# Side-chain replacements in an antibody Fv against a DUF4318 protein

The target was a DUF4318 domain-containing protein from Megamonas funiformis, possibly a single domain of it: MFNLLKKVIYIPLKDNPNPNFIEIQDLINQYCKEYNYTLRFIDNKEIEIDGKKYVYSKDFESGSRGNYAIKCIEK

The starting Fv was: VH: DVQLQESGPSLVKPSQTLSLTCSVTGDSVTRNLWSWIRKFPGNRLEYMGYVNFDGSTSYNPSLKSRISITRDTSKNQYYLDLNSVTTEDTATYYCANEITGYWGQGTLVTVSA VL: DIVLTQSPATLSVTPGNSVSLSCRASQSISTYLHWYQQKSHESPRLLIKFAKRSLSGIPSRFSGSGSGTDFTLSINSVETEDFGMYFCQQTYTDHFTFGGGTKLEIK

Backbone model:
Amino acid sequence: MFNLLKKVIYIPLKDNPNPNFIEIQDLINQYCKEYNYTLRFIDNKEIEIDGKKYVYSKDFESGSRGNYAIKCIEK
Amino acid sequence: DVQLQESGPSLVKPSQTLSLTCSVTGDSVTRNLWSWIRKFPGNRLEYMGYVNFDGSTSYNPSLKSRISITRDTSKNQYYLDLNSVTTEDTATYYCANEITGYWGQGTLVTVSA
Amino acid sequence: DIVLTQSPATLSVTPGNSVSLSCRASQSISTYLHWYQQKSHESPRLLIKFAKRSLSGIPSRFSGSGSGTDFTLSINSVETEDFGMYFCQQTYTDHFTFGGGTKLEIK
């Protein structure tokens, strides 16, 4: 019996709720450096973090505290 | 450690193509955005353009007809070609990573007959 | 093009004193303003990105502030190693531009 779960990574935004691609690249790079993950950008929608591929987007996900983030969903 | 090193000729004749190589160690040219910048006599910096992780480029409009930035991911290098140079292209040329803020040491290119 | 105007062009200071360097953009660039230091015979060194975010290893005496069109780099208690050129750069549009620089020199 095997459970297959897709990992989701949330990378918090800083003081800019609508970052451009330069800031998005910086935020993802900073996250991976902090957790000592390897990082490779594949294209505008895909990245590889620590050997696994993710689809990423700059989603504004609402929460009780307005937790907008870069959402990375394992492929 | 990320290190960038420019290489290429230090002297180019007018009307020729200036061709430079940036060799990158400690990071991949597919990781983020990679730039060429030049510094003229008198301490004026000019952004020339970049190649992004996906191979897309953006060029300074004043150079758009003469500039090409390319990469070779297997060699972990990216390149500058500047066509039809004049003496006004004499400058120190830098390769740089915009995300990490690391720059190469720069290479002076003199354009002269 | 977005023009970045740095002032003053030259700033003379006695070590130990504090200074502020100005960068003004010709249009709003949000927080997409970065500060570089370039000492003689060295490559530029990124100090502050996105107006106020210091890079790791940058002395705490350097700080950045501002948004929109008016930006400031502050250096508290200038040290002799801080003399050199300071440049601002914007990355708000796809055509990045630099300011003309401020030369920080010993008084």

The site centered on a target helix bearing Phe21, Ile22, Glu23, Gln25, Asp26 and Asn29. The heavy chain covered this helix and the strand from Leu39 to Asp43, while the light chain met the helix's acidic residues and the loop from Lys14 to Asn20. Numbering runs sequentially along each chain, not by an antibody scheme. All structures were modeled, so every binding effect is a prediction, not a measurement.

## Heavy Thr30Glu and light Thr91Asn

Heavy Thr30Glu with light Thr91Asn gave a large predicted loss against the starting design. Heavy Thr30 had grazed target Arg40 and Phe41, and light Thr91 had hydrogen-bonded through its backbone to target Asn20. The mutant could not be placed reliably, leaving the cause unclear.

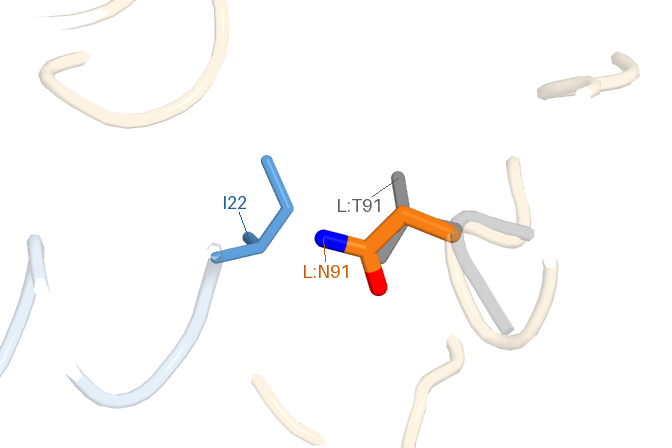
Light Thr91Asn overlaid on the earlier pose near target Ile22, with the old side chain gray, the new one orange and the target blue. In every panel, a dashed line is a polar contact in that particular model; the text follows the consensus of the predictions, so the two can differ.

## Heavy Phe53Leu and light Tyr32Asp

Predicted affinity decreased sharply with heavy Phe53Leu and light Tyr32Asp. Heavy Phe53 had rested on target Gln25, Phe41, Ile42 and Asp43, while light Tyr32 had hydrogen-bonded to target Asn16, Glu23 and the Asn20 backbone. No dependable pose emerged, but a short aspartate probably could not span the tyrosine's partners and might repel Glu23.

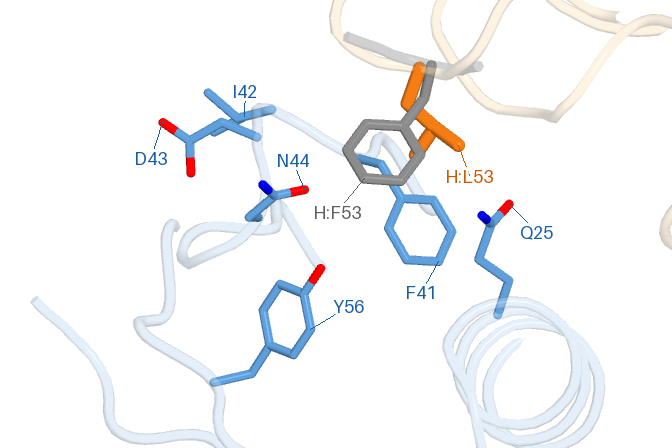
Heavy Phe53Leu overlaid on the earlier pose near target Gln25, Phe41 and Asp43.

## Heavy Phe53Tyr and light Phe50Gln

Heavy Phe53Tyr plus light Phe50Gln was predicted to be very harmful. Light Phe50 had covered target Ile22, Glu23 and Asp26. Losing that ring, or adding a hydroxyl beside the target strand, could have been costly; the mutant's uncertain placement did not distinguish them.

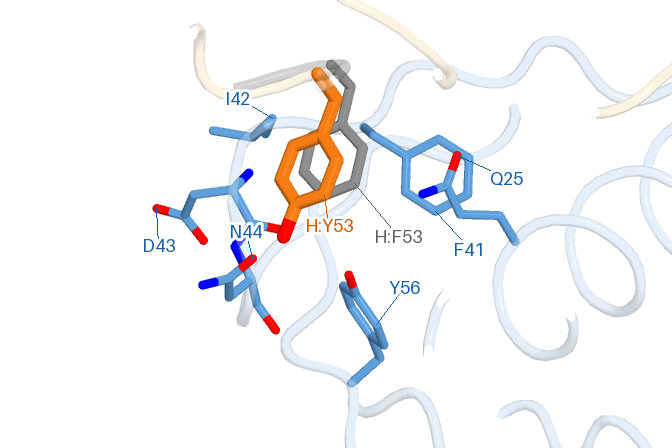
Heavy Phe53Tyr overlaid on the earlier pose beside target Phe41, Ile42 and Asp43.

## Heavy Asn52Asp and light Lys52Ser

Heavy Asn52Asp and light Lys52Ser were predicted to be harmless, though no improvement. The aspartate kept the asparagine's hydrogen bond to target Gln25. The serine gave up the lysine's salt bridge to target Asp15, suggesting that this pairing contributed little. The starting design remained the running best.

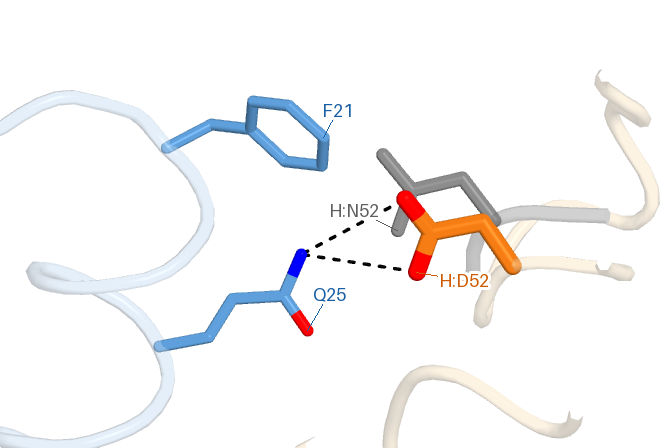
Heavy Asn52Asp with target Phe21 and Gln25.

## Heavy Leu33Val and heavy Thr100Gln

Heavy Leu33Val with Thr100Gln brought a predicted gain and became the running best. The smaller valine kept contact with target Ile22 but left Phe21. Where threonine had only brushed target Asn29, the longer glutamine lay against it and hydrogen-bonded to Asp26. That reach may have offset heavy Ile99 withdrawing from target Gln25 and Asp26, although neither replacement was tested alone.

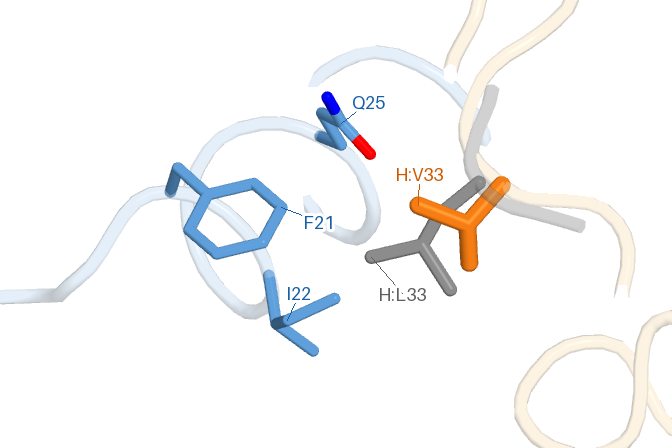
Heavy Leu33Val beside target Phe21, Ile22 and Gln25.

## Heavy Val33Tyr and light Tyr32Lys

With heavy Val33Tyr and light Tyr32Lys, the mutant was far less likely to bind, by the model. Its pose was unreliable. Tyrosine may have crowded the space valine occupied against target Ile22, and lysine, despite complementing target Glu23 in charge, lacked the ring that had lain over Asn20 and Glu23.

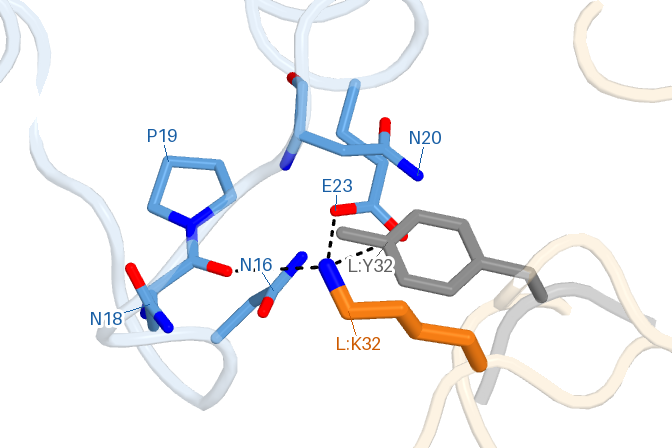
Light Tyr32Lys near target Asn16, Asn20 and Glu23.

## Heavy Asn32Phe and light Tyr92Asn

Heavy Asn32Phe with light Tyr92Asn left predicted affinity about level. Heavy Asn32 had touched target Gln25, and phenylalanine extended this to Asn29 and Phe41. Heavy Arg31 also gained a hydrogen bond to the target Leu39 backbone, while light position 92 only skimmed target Asn20 either way. The added contacts brought no evident benefit, and neither replacement was kept.

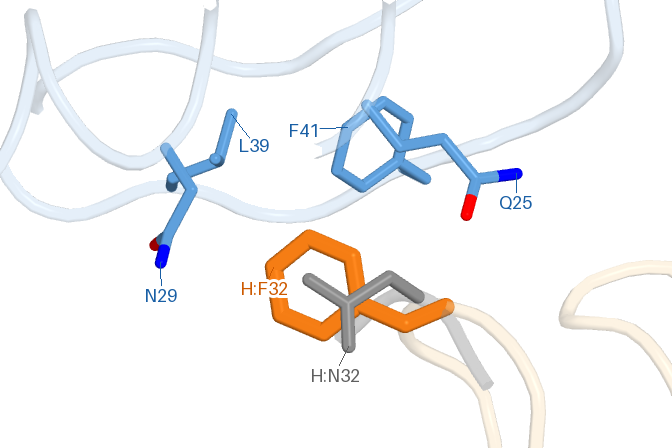
Heavy Asn32Phe among target Gln25, Asn29, Leu39 and Phe41.

## Heavy Arg31Glu and light Arg53Tyr

A large predicted loss followed heavy Arg31Glu and light Arg53Tyr. Heavy Arg31 had hydrogen-bonded to target Asn29 and leaned on Leu39; light Arg53 had formed salt bridges with target Asp15 and Glu23. No trustworthy pose resulted, but removing positive charge opposite an acidic surface was a plausible cause.

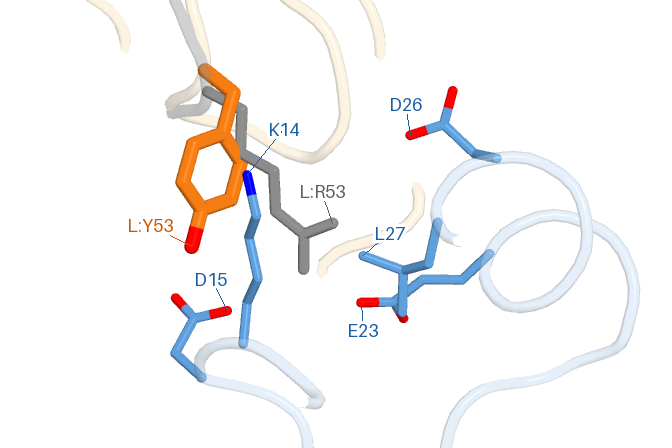
Light Arg53Tyr overlaid on the earlier pose near target Lys14, Asp15 and Glu23.

## Heavy Asn32Ile and heavy Gln100Ser

Heavy Asn32Ile and Gln100Ser were together predicted to be harmless, and the running best stood. Isoleucine made only glancing contact with target Gln25, and serine lost the glutamine's hydrogen bond to target Asp26. That bond therefore seemed dispensable, unless new packing of heavy Tyr50 on target Phe21 compensated.

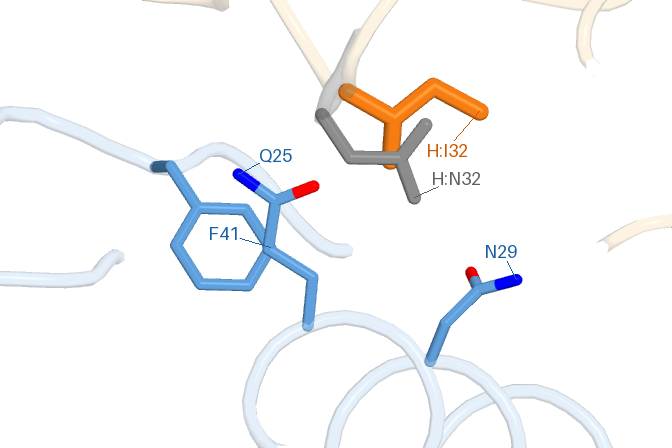
Heavy Asn32Ile near target Gln25, Asn29 and Phe41.

## Heavy Arg31Asn and heavy Asn32Phe

Predicted affinity increased with heavy Arg31Asn and Asn32Phe, making this mutant the running best. Asn31 traded the arginine's hydrogen bond to target Asn29 for bonds to the backbone of target Leu39 and Phe41. Phe32 moved off target Gln25 onto Asn29, Leu39 and Phe41, and heavy Gln100 released target Asp26.

A short amide suits the exposed backbone of a strand because it can both donate and accept hydrogen bonds. Since Phe32 had brought no gain in the mutant that retained Arg31, the benefit probably required Asn31, alone or in cooperation with the ring.

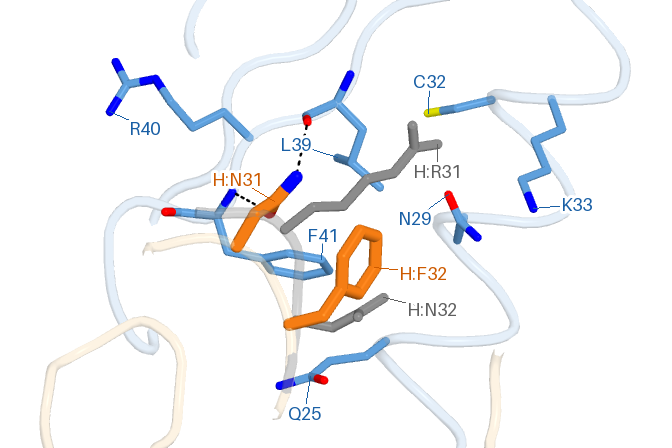
Heavy Arg31Asn and Asn32Phe beside target Asn29, Leu39, Arg40 and Phe41.

## Heavy Asn31Arg and heavy Phe32Tyr

Heavy Asn31Arg with Phe32Tyr was predicted to be strongly harmful. Arginine returned to target Asn29 and Leu39 without the asparagine's backbone bonds, while tyrosine left target Asn29, Leu39 and Phe41 for Gln25. Heavy Gln100 regained its bond to target Asp26, but this evidently could not make up for the weakened hold on the strand.

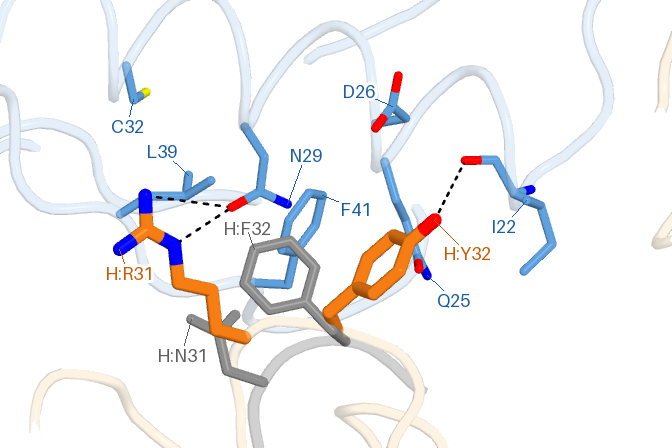
Heavy Asn31Arg and Phe32Tyr near target Gln25, Asn29, Leu39 and Phe41.

## Heavy Phe53Ile and light Tyr92Asn

Heavy Phe53Ile and light Tyr92Asn produced no clear predicted change and were set aside. Isoleucine retained target Phe41 and Asp43 but lost Gln25 and Ile42, while neighboring heavy Asp54 gained a hydrogen bond to target Asn44. Light position 92 again stayed marginal. An aromatic ring thus appeared unnecessary at heavy position 53.

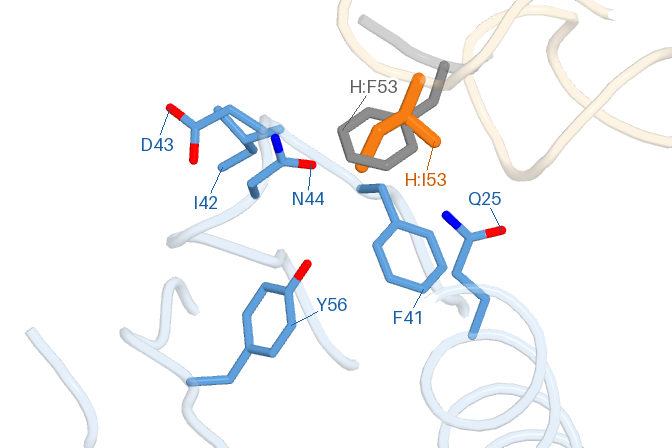
Heavy Phe53Ile near target Phe41, Asp43 and Asn44.

## Heavy Phe32Trp and light Thr31Ile

Heavy Phe32Trp with light Thr31Ile was less likely to bind, by the model. Tryptophan kept the phenylalanine's partners and added target Gln25, and isoleucine settled against target Asn16, which threonine had scarcely reached. These contacts did not explain the loss, though the bulkier ring or a nonpolar group beside the polar loop may have fitted poorly.

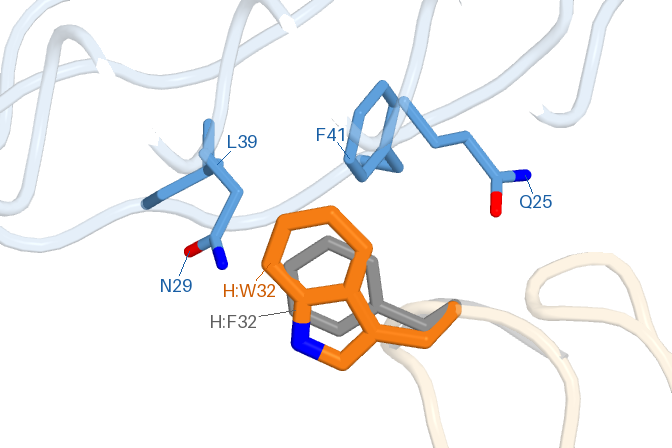
Heavy Phe32Trp among target Gln25, Asn29, Leu39 and Phe41.

## Heavy Phe53Ile and heavy Glu98Ile

Heavy Phe53Ile with Glu98Ile was predicted to be helpful and became the running best. Ile53 kept target Gln25, Phe41 and Asp43, and heavy Asp54 again bonded to target Asn44. Heavy Val33 gained contact with target Phe21 and a hydrogen bond from its own backbone to Gln25.

Glu98 had made no persistent target contact, and Ile98 merely grazed target Ile22. Because Phe53Ile had been neutral in its earlier pairing, Glu98Ile probably contributed, perhaps by removing a negative charge near the acidic helix or by reshaping the loops.

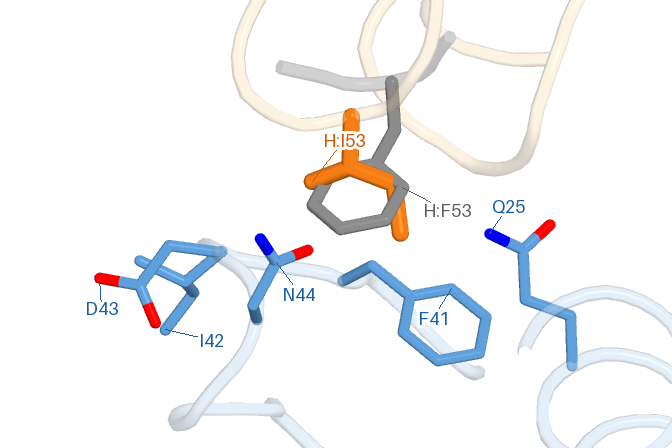
Heavy Phe53Ile with target Gln25, Phe41, Asp43 and Asn44.

## Heavy Gln100Asp and light Tyr32Gln

Heavy Gln100Asp and light Tyr32Gln caused a steep predicted loss. Aspartate improved on the glutamine's faint contact, hydrogen-bonding to target Asn29 and forming a salt bridge with Lys33. Light Gln32, however, kept only the bond to target Glu23, abandoning Asn16 and Asn20, and light Arg53 switched from target Asp15 to Asp26. Losing the tyrosine's network seemed the likelier cause.

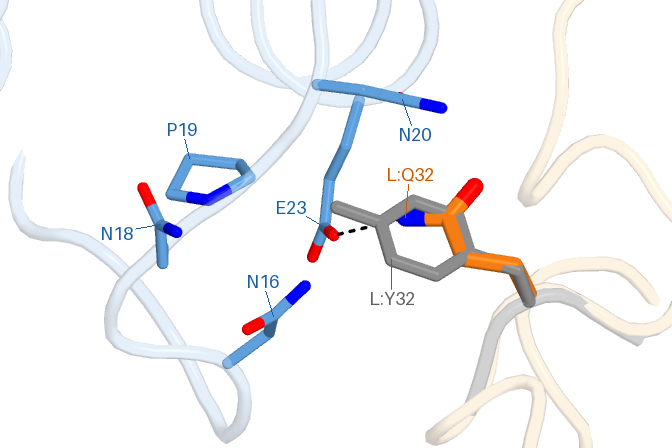
Light Tyr32Gln near target Asn16, Asn20 and Glu23.

## Heavy Ile99Asp and light Thr31His

Predicted affinity decreased greatly with heavy Ile99Asp and light Thr31His. Ile99 had sat against target Ile22, Gln25 and Asp26, all of which aspartate scarcely reached. Histidine added contact with target Asn16 and a hydrogen bond to Glu23. Exchanging nonpolar packing for a negative charge beside Asp26 probably outweighed those additions.

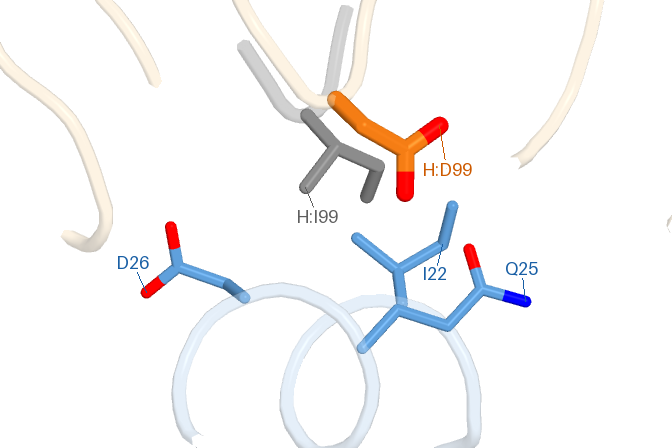
Heavy Ile99Asp facing target Ile22, Gln25 and Asp26.

## Heavy Phe32Thr and light Arg53Met

The mutant carrying heavy Phe32Thr and light Arg53Met was much less likely to bind, by the model. Threonine touched target Gln25 and Phe41 but lost Asn29 and Leu39. Uncharged methionine forfeited the salt bridges to target Asp15 and Glu23 and lay against Gln30 instead. Either loss could have mattered.

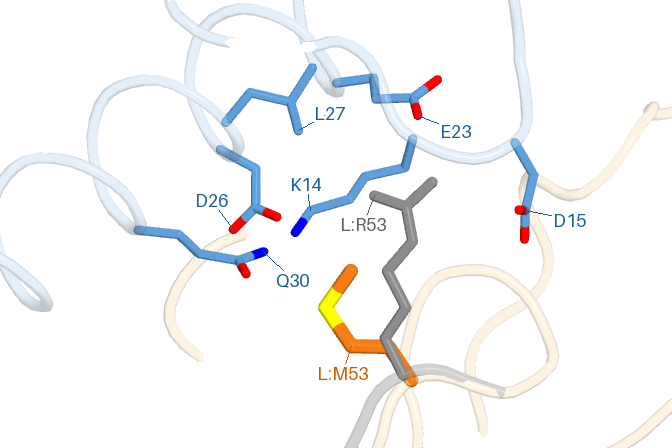
Light Arg53Met near target Asp15, Glu23 and Gln30.

## Light Thr91Ile and light Asp94Leu

Light Thr91Ile and Asp94Leu were predicted to be harmless but offered no gain, so they were not retained. Ile91 lost the threonine's packing on target Ile22 yet preserved the hydrogen bond to Asn20, which came from the binder's backbone. Leu94 gave up only a faint contact with target Phe21.

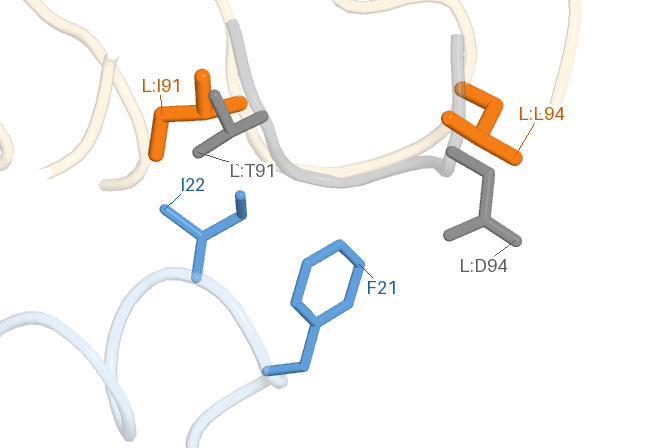
Light Thr91Ile and Asp94Leu near target Phe21 and Ile22.

## The final design

The best design overall carried heavy Arg31Asn, Asn32Phe, Leu33Val, Phe53Ile, Glu98Ile and Thr100Gln, with the light chain unchanged. Its interface was modeled with confidence, and its predicted gain over the start was large.

Its sequence was: VH: DVQLQESGPSLVKPSQTLSLTCSVTGDSVTNFVWSWIRKFPGNRLEYMGYVNIDGSTSYNPSLKSRISITRDTSKNQYYLDLNSVTTEDTATYYCANIIQGYWGQGTLVTVSA VL: DIVLTQSPATLSVTPGNSVSLSCRASQSISTYLHWYQQKSHESPRLLIKFAKRSLSGIPSRFSGSGSGTDFTLSINSVETEDFGMYFCQQTYTDHFTFGGGTKLEIK

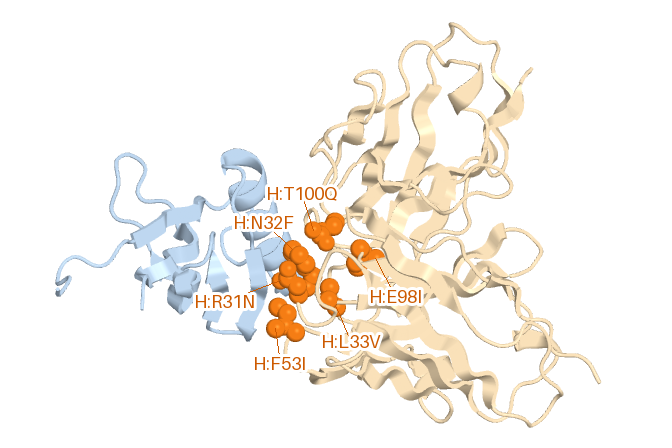
The final complex, with the target pale blue, the binder pale orange and side chains that differ from the start as orange spheres.

## What the predictions favored

Along the target strand, the predictions favored a short amide at heavy 31 to bond with the Leu39 and Phe41 backbone, paired with phenylalanine at heavy 32. Heavy 53 accepted isoleucine or phenylalanine against target Phe41. Around target Phe21 and Ile22, they favored nonpolar side chains: heavy Val33, Ile98 and Ile99, and light Phe50.

On the target's polar loop and acidic flank, they favored light Tyr32, whose ring and hydroxyl engaged Asn16, Asn20 and Glu23, and light Arg53, opposite Asp15 and Glu23. Heavy 52 and light 52, 92 and 94 appeared more forgiving.

Because replacements came in pairs, the cautions remained inferences. The predictions argued against removing light Tyr32, Phe50 or Arg53, placing an acid at heavy 99, enlarging heavy 33 to an aromatic, or exchanging heavy Phe32 for tyrosine, tryptophan or threonine. They favored side chains matched to the local shape and charge over those that merely added contacts.